Side-chain swaps in a minibinder against 6-carboxy-5,6,7,8-tetrahydropterin synthase

The target is 6-carboxy-5,6,7,8-tetrahydropterin synthase from Cyanophyceae.

Target sequence: MKPEFRSHYPQEWLEKKTIPYRNIVGVNEQVYRESLTFNYTIKTTLHRQHFNPPIWQDCHFHNFEISLELQAIRNPEDLYGLDMVEMENQLQVWAKQLPEIVNDHPLCPHGTTEEMCLYFSRIPIDNHIQILRVSVSETPNRVTTLEVYKP

Starting binder: MIEELERQYEELMERYLEARRIASEGGGSPEEKARVEALAAQVMEVAVRKVRAEVEEMRERRGYRRRR

Co-folded model of the target and the binder:
């Protein structure tokens, strides 16, 4: 539907730079006048080697998936509680500091996903953002999760 | 500032790994373990400073200021 392109937005909204949010999509104005707590999930992948003594002593590669569950307050008049793109970038920067062999890092000397969860729980982020959980998986079928904060 | 922090991080990682190797080969005396722990803490301190600096640089490139 190119003929229906403008049907999901009021014509006056398309022509104005600012529109009162209560006129957009039928949003309940009360929702935007109150502080609300939202949970967010940010993910990244990291290609690294590790080994797990004593059983898996040879280095091997994984594409680790790292997931942060975050909590932040969306203040009145704001559209967002946090900038998710910025948070994704911060997670990527923190992940890239892990050495090529994860076991070389002081927080991950045994290369376990538990240690990696602890490493990621220490990501330096803004004080108004609370980390709830950190998850690290080396395969889609096995995920280790650290509960950082219980709301 | 980021380049200097990266150099410091790399140097501290090398010293940490050497200290860890020494402690592993020497039986892990209290003095050897304390050195490993001290270097690990220094690695983490520089890592946090470095990442914070990198994040601030990325914020500037995106053309917005932090709001408080």
């Amino acid at each position: 539907m190119k003929p229906e392109f403008r049907s999901h937005y009021p014509q006056e909204w398309l022509e104005k730079k600012t529109i009162p949010y209560r006129n957009i999509v039928g949003v309940n104005e009360q929702v935007y006048r109150e502080s609300l707590t939202f949970n967010y999930t940010i993910k990244t992948t990291l290609h690294r080697q590790h080994f797990n003594p004593p059983i898996w002593q040879d280095c091997h590669f994984h594409n680790f998936e790292i997931s942060l569950e975050l909590q932040a307050i969306r203040n009145p008049e704001d559209l967002y509680g946090l900038d998710m793109v910025e948070m994704e970038n911060q997670l990527q920067v923190w992940a890239k500091q892990l050495p090529e062999i994860v076991n070389d890092h002081p927080l991950c000397p045994h290369g376990t996903t538990e240690e990696m969860c602890l490493y990621f729980s220490r990501i330096p982020i803004d004080n108004h953002i609370q980390i709830l959980r950190v998850s690290v998986s080396e395969t889609p079928n096995r995920v280790t999760t650290l509960e950082v904060y219980k709301p | 500032m980021i380049e200097e922090l990266e150099r410091q991080y790399e140097e501290l990682m090398e010293r940490y790994l050497e200290a860890r190797r020494i402690a592993s080969e020497g039986g892990g005396s209290p003095e050897e373990k304390a050195r490993v722990e001290a270097l690990a803490a220094q690695v983490m301190e520089v890592a946090v400073r470095k990442v914070r600096a990198e994040v601030e640089e990325m914020r500037e490139r995106r053309g917005y200021r932090r709001r408080r």

All structures and outcomes here come from computed predictions, not measurements.

1. The first trial is Tyr16Phe/Met44Ser. Binder Tyr16, in helix 1, rests on target Pro106, and Met44, in helix 2, on target Trp94 and Leu107. Predicted binding goes down. Phe16 keeps the proline contact but Ser44 holds nothing, so the lost hydrophobic packing is the likelier cause.

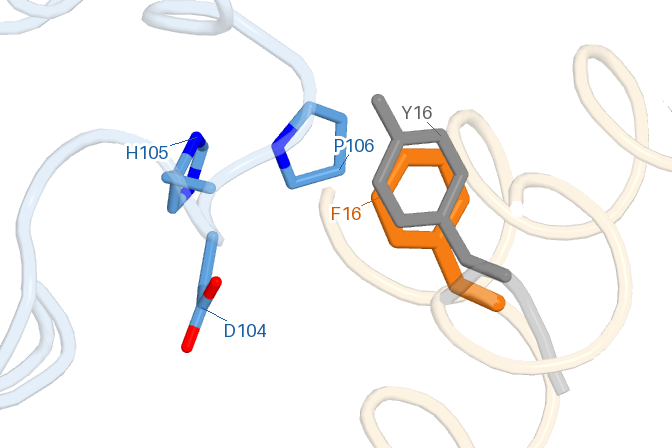
Tyr16Phe beside target Asp104, His105 and Pro106, with the old side chain gray, the new one orange and target residues blue. Here and below, any dashes link polar atoms that lie close in one sampled model; the text counts only contacts that most of the models share.

2. Arg20Leu/Val43Leu/Val51Gly/Tyr64Arg spans both helices. Arg20 bonds to the target's Asn103 backbone and Asp104, Val43 meets its Pro106, Val51 sits among its Val93, Trp94, Gln97 and Pro124, and Tyr64 grazes its Asp83. As a result of these swaps, computed affinity drops sharply. No reliable binding mode emerges, though removing Arg20's bonds and Val51's side chain could both contribute.

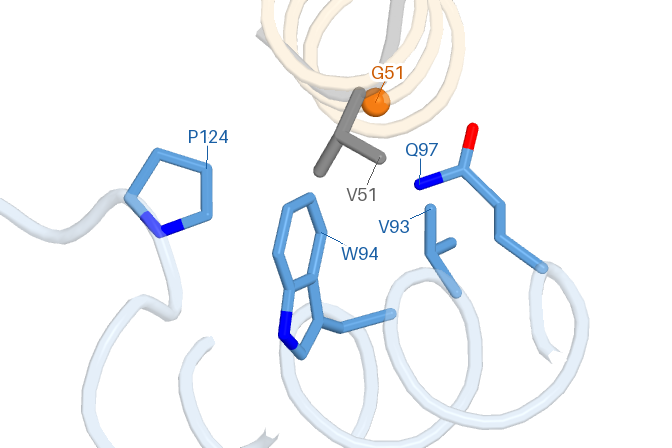
Val51Gly among target Val93, Trp94, Gln97 and Pro124.

3. Tyr9Ile/Leu17Phe/Val51Ile/Tyr64Ala changes Val51 and Tyr64 again, plus Tyr9, which hydrogen-bonds to the target's Gln97 backbone, and Leu17, which lies against its Asp104. This variant is predicted to bind far less strongly. Phe17 and Ile51 retain most of the packing, but Tyr9's bond disappears, as do those from binder Arg20 to Asp104 and binder Lys50 to Gln97. These polar losses may add up.

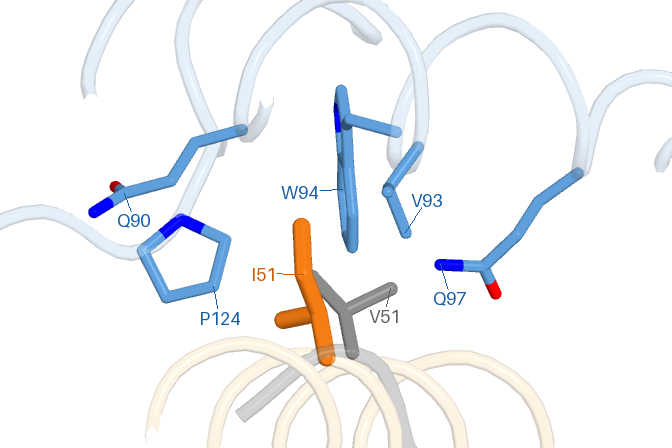
Val51Ile with target Gln90, Val93, Trp94, Gln97 and Pro124.

4. Arg20His/Arg62Gln replaces arginines that form salt bridges with target Asp104 and Asp83, respectively. The modelled consequence is that binding worsens. His20 has no lasting contact and Gln62 only brushes target Asn89, suggesting that length and charge matter at one site or both.

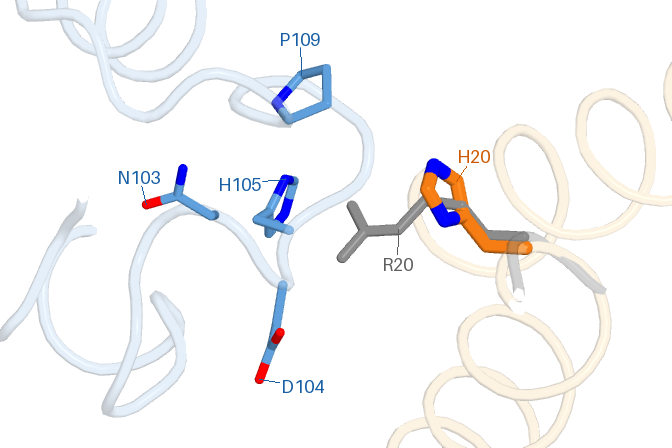
Arg20His near target Asn103, Asp104, His105 and Pro109.

5. Leu17Met/Val43Ala alters side chains resting on target Asp104 and Pro106. With these installed, the design is expected to be a weaker binder. Met17 still meets Asp104, whereas Ala43 seems too short to help enclose the proline.

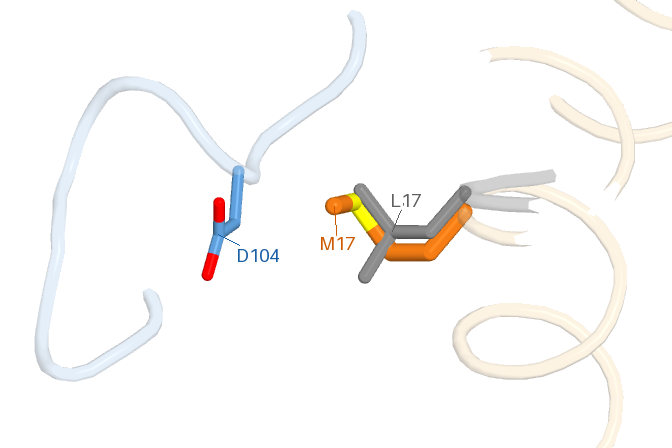
Leu17Met beside target Asp104.

6. Met44Ser/Arg59Tyr replaces the methionine on target Trp94 and Leu107 and an arginine paired with target Glu86 and Asp126. Given these swaps, expected binding is greatly diminished. Tyr59 hydrogen-bonds to target Gln90, but both salt bridges go, along with binder Arg62's. The drop exceeds that of trial 1, which also has Met44Ser, pointing to the lost charge pairs.

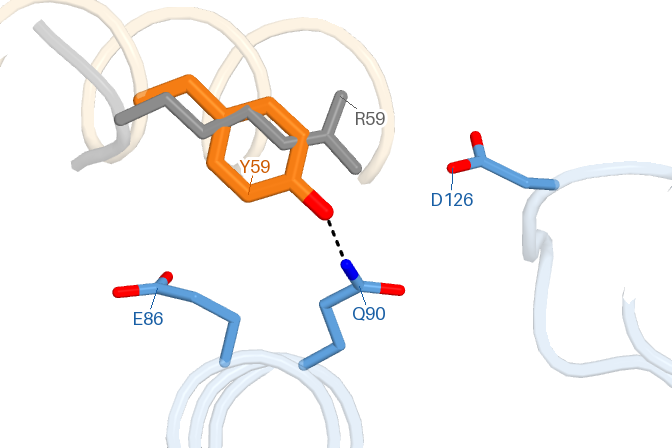
Arg59Tyr with target Glu86, Gln90 and Asp126.

7. Val48Trp/Arg59Asn changes the same arginine and enlarges a valine that touches target Trp94 and Pro124. Predicted binding goes down. Trp48 keeps both partners, while Asn59 hydrogen-bonds to target Glu86, probably a poor substitute for the salt bridges.

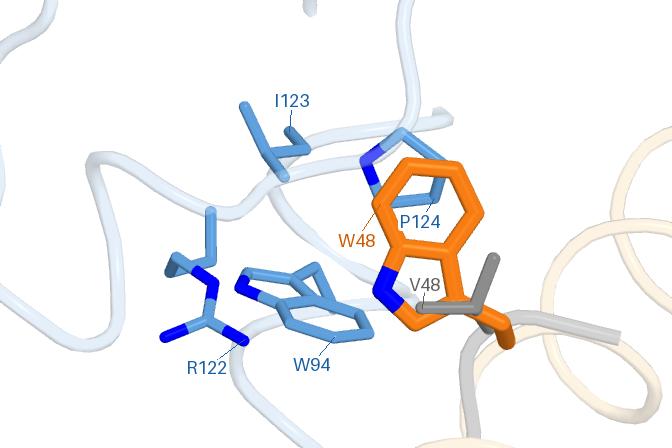
Val48Trp beside target Trp94, Arg122, Ile123 and Pro124.

8. Ala47Gly/Arg67Lys removes a methyl group lying on target Trp94 and changes a residue with no stable contact. As a result, computed affinity increases, and this design replaces the starting one as the baseline. The Gly47 backbone hydrogen-bonds to target Gln97 and binder Arg62 gains a salt bridge to target Glu86, although binder Tyr9 loses its hydrogen bond. Lys67 stays unengaged, so a closer backbone approach at glycine is a plausible, unproven explanation.

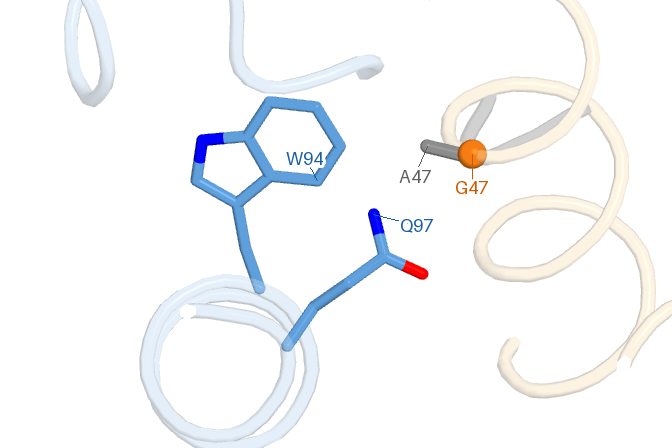
Ala47Gly next to target Trp94 and Gln97.

9. Tyr9Glu/Lys50Leu affects two residues lying against target Gln97, with Lys50 also hydrogen-bonding to it. The variant is predicted to bind less strongly than the new baseline. Leu50 still touches Gln97, but Glu9 hardly does, and the bonds from binder positions 47 and 50 vanish. A looser hold on this glutamine is the likely cost.

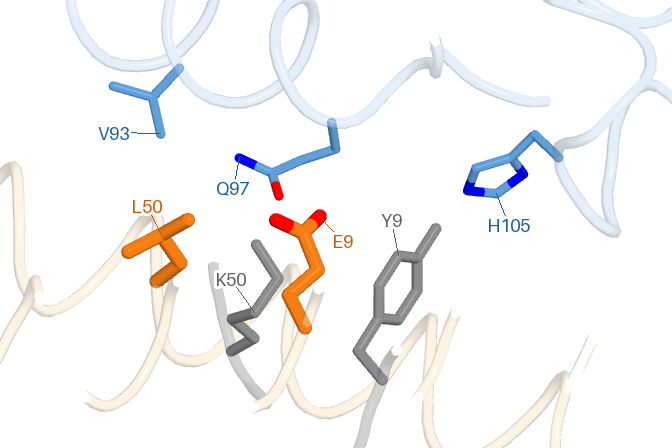
Tyr9Glu/Lys50Leu around target Val93, Gln97 and His105.

10. In Tyr16His/Ala40Tyr/Lys50Arg/Glu54Lys, the first two original residues touch target Pro106, the third its Gln97 and the fourth its Val93. The consequence is much worse modelled binding. Those contacts all survive, and Tyr40 adds target Leu107 and Arg122, while binder Val51 loses Val93 and binder Arg62 its bridge to target Glu86. The contacts do not readily explain so large a fall.

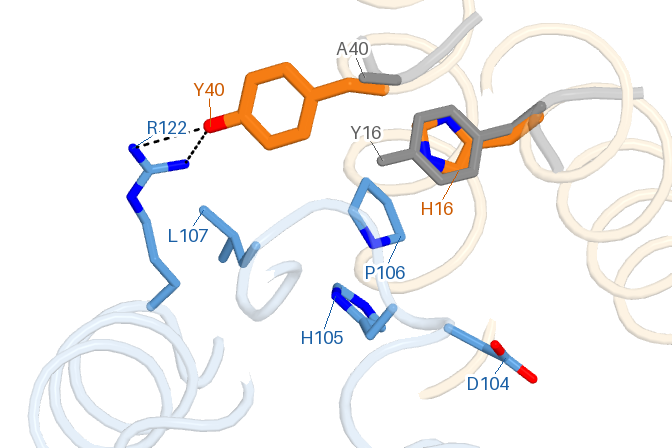
Tyr16His/Ala40Tyr with target Asp104, His105, Pro106, Leu107 and Arg122.

11. Lys50Glu/Glu54Ala/Arg62Lys/Arg66Asp replaces the partners of target Gln97, Val93 and the Asp83 and Glu86 pair, plus the unengaged Arg66. With these in place, a weaker binder is predicted. Glu50 scarcely reaches Gln97, and Lys62 bridges only to Asp83. Added negative charge may also suit this acidic region poorly.

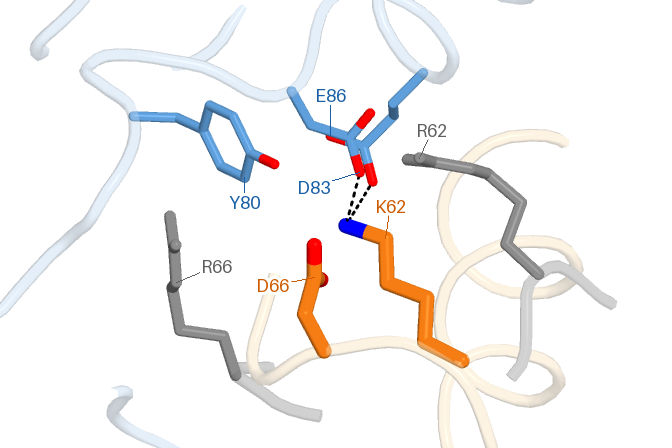
Arg62Lys/Arg66Asp near target Tyr80, Asp83 and Glu86, with the old binder laid onto the new pose.

12. Met13Asn/Tyr16Leu changes two helix 1 residues that cover target Pro106. Given this pair, expected binding is far poorer. The binder cannot be placed with confidence, perhaps because the proline needs a broad nonpolar surface, particularly an aromatic face.

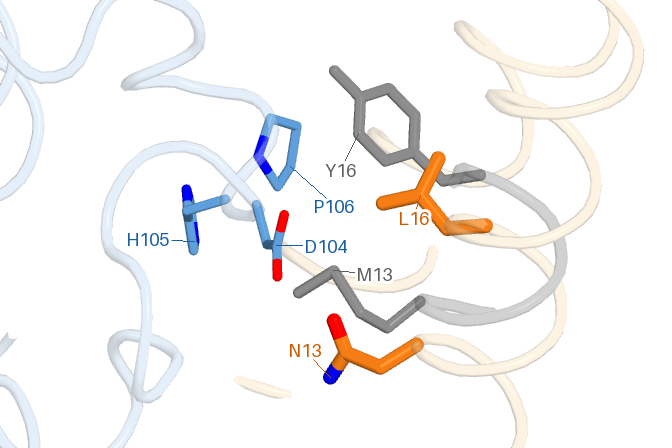
Met13Asn/Tyr16Leu by target Asp104, His105 and Pro106.

13. Next is Arg20Ser/Ala40Met/Arg52Met/Arg62Ser. Arg20 holds target Asn103 and Asp104, Ala40 and Arg52 touch target Pro106 and Pro124, and Arg62 pairs with target Asp83 and Glu86. Predicted binding goes down. Both methionines preserve the packing but neither serine engages, which implicates the lost arginine bonds, as in trial 4.

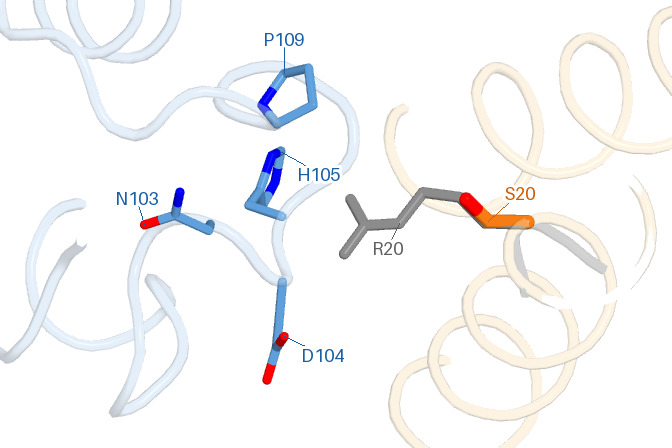
Arg20Ser near target Asn103, Asp104, His105 and Pro109.

14. Met13Ile/Lys50Leu/Val51Gln/Glu54Lys changes Met13 on target Pro106, Lys50 on its Gln97, Val51 among its Val93, Trp94 and Pro124, and Glu54 on its Val93. As a result, computed affinity increases, and all four swaps join the baseline. Gln51 keeps the valine's packing and adds hydrogen bonds to the target backbone at Gln90 and Trp94, while binder Tyr9 regains its backbone bond to Gln97. Ile13 and Leu50 make only glancing contact and Lys54 stays on Val93, so Gln51 looks the likeliest contributor, though no trial isolates it.

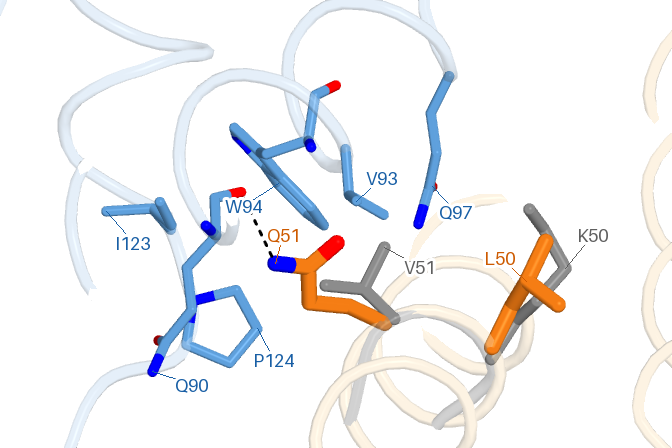
Lys50Leu/Val51Gln with target Gln90, Val93, Trp94, Gln97 and Pro124.

15. Val48Thr/Arg62His replaces a valine on target Pro124 and an arginine now bridging only to target Asp83. The variant is predicted to bind about as strongly, and the baseline stays. Thr48, similar in shape to valine, keeps the contact, while His62 disengages. The Asp83 bridge thus seems dispensable here, hinting that binder Arg20 matters more in trials 4 and 13.

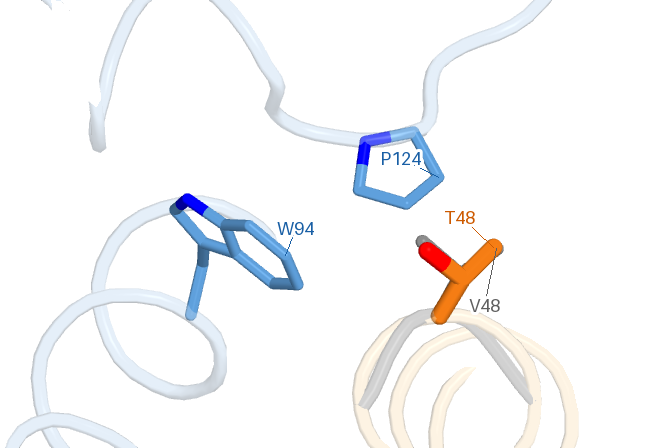
Val48Thr beside target Trp94 and Pro124.

16. Tyr16Lys/Val55Thr changes the ring on target Pro106 and a valine on target Gln90. The modelled consequence is much worse binding, with no dependable placement of the binder. Losing the aromatic face is a reasonable suspect, as in trial 12, though Thr55 may share the blame.

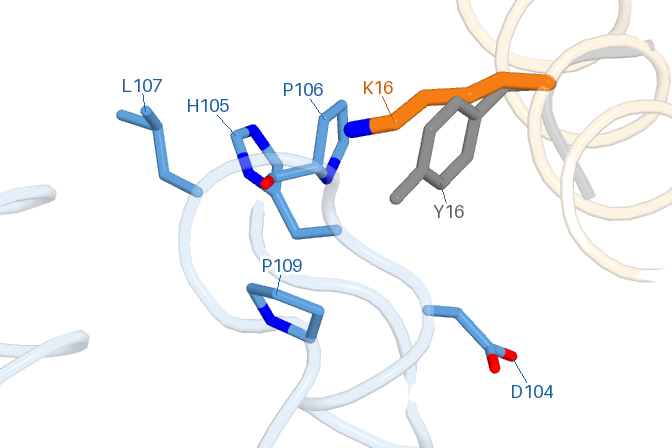
Tyr16Lys near target Asp104, His105, Pro106 and Leu107, with the variant laid onto the earlier design's pose.

The best design comes from trial 14 and carries Met13Ile/Ala47Gly/Lys50Leu/Val51Gln/Glu54Lys/Arg67Lys. It is predicted to bind far better than the start, with a confidently modelled interface.

Final binder: MIEELERQYEELIERYLEARRIASEGGGSPEEKARVEALAAQVMEVGVRLQRAKVEEMRERRGYRRKR

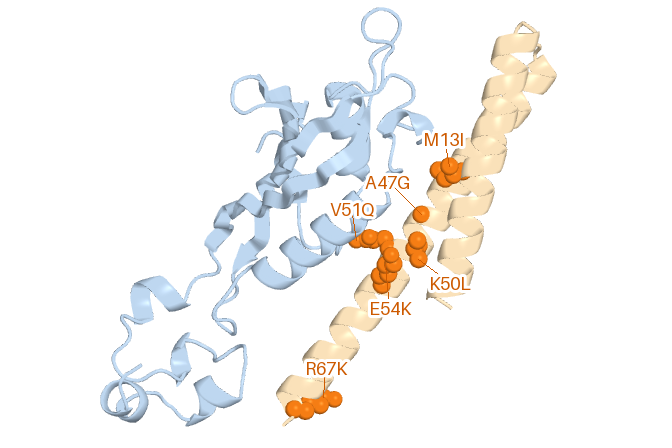
The final complex, with the target pale blue, the binder pale orange and side chains that differ from the start as orange spheres.

The predictions favor a nonpolar enclosure for target Pro106, built from binder Tyr16, Ala40 and Val43, with Met44 on neighboring target Leu107 and Arg20 reaching the target's Asn103 backbone. In the middle, they favor glycine at binder position 47 and tyrosine at 9, both bonding to target Gln97, and glutamine at 51, which combines packing with hydrogen bonds to the target backbone. Target Glu86 and Asp126 appear to want a long, positive side chain at binder position 59, while 48 and 62 look more tolerant.

Since every swap comes with others, the cautions are inferences. The predictions disfavor removing the binder's large aromatic ring at 16, shrinking 43, 44 or 51, and giving up the arginines at 20 and 59.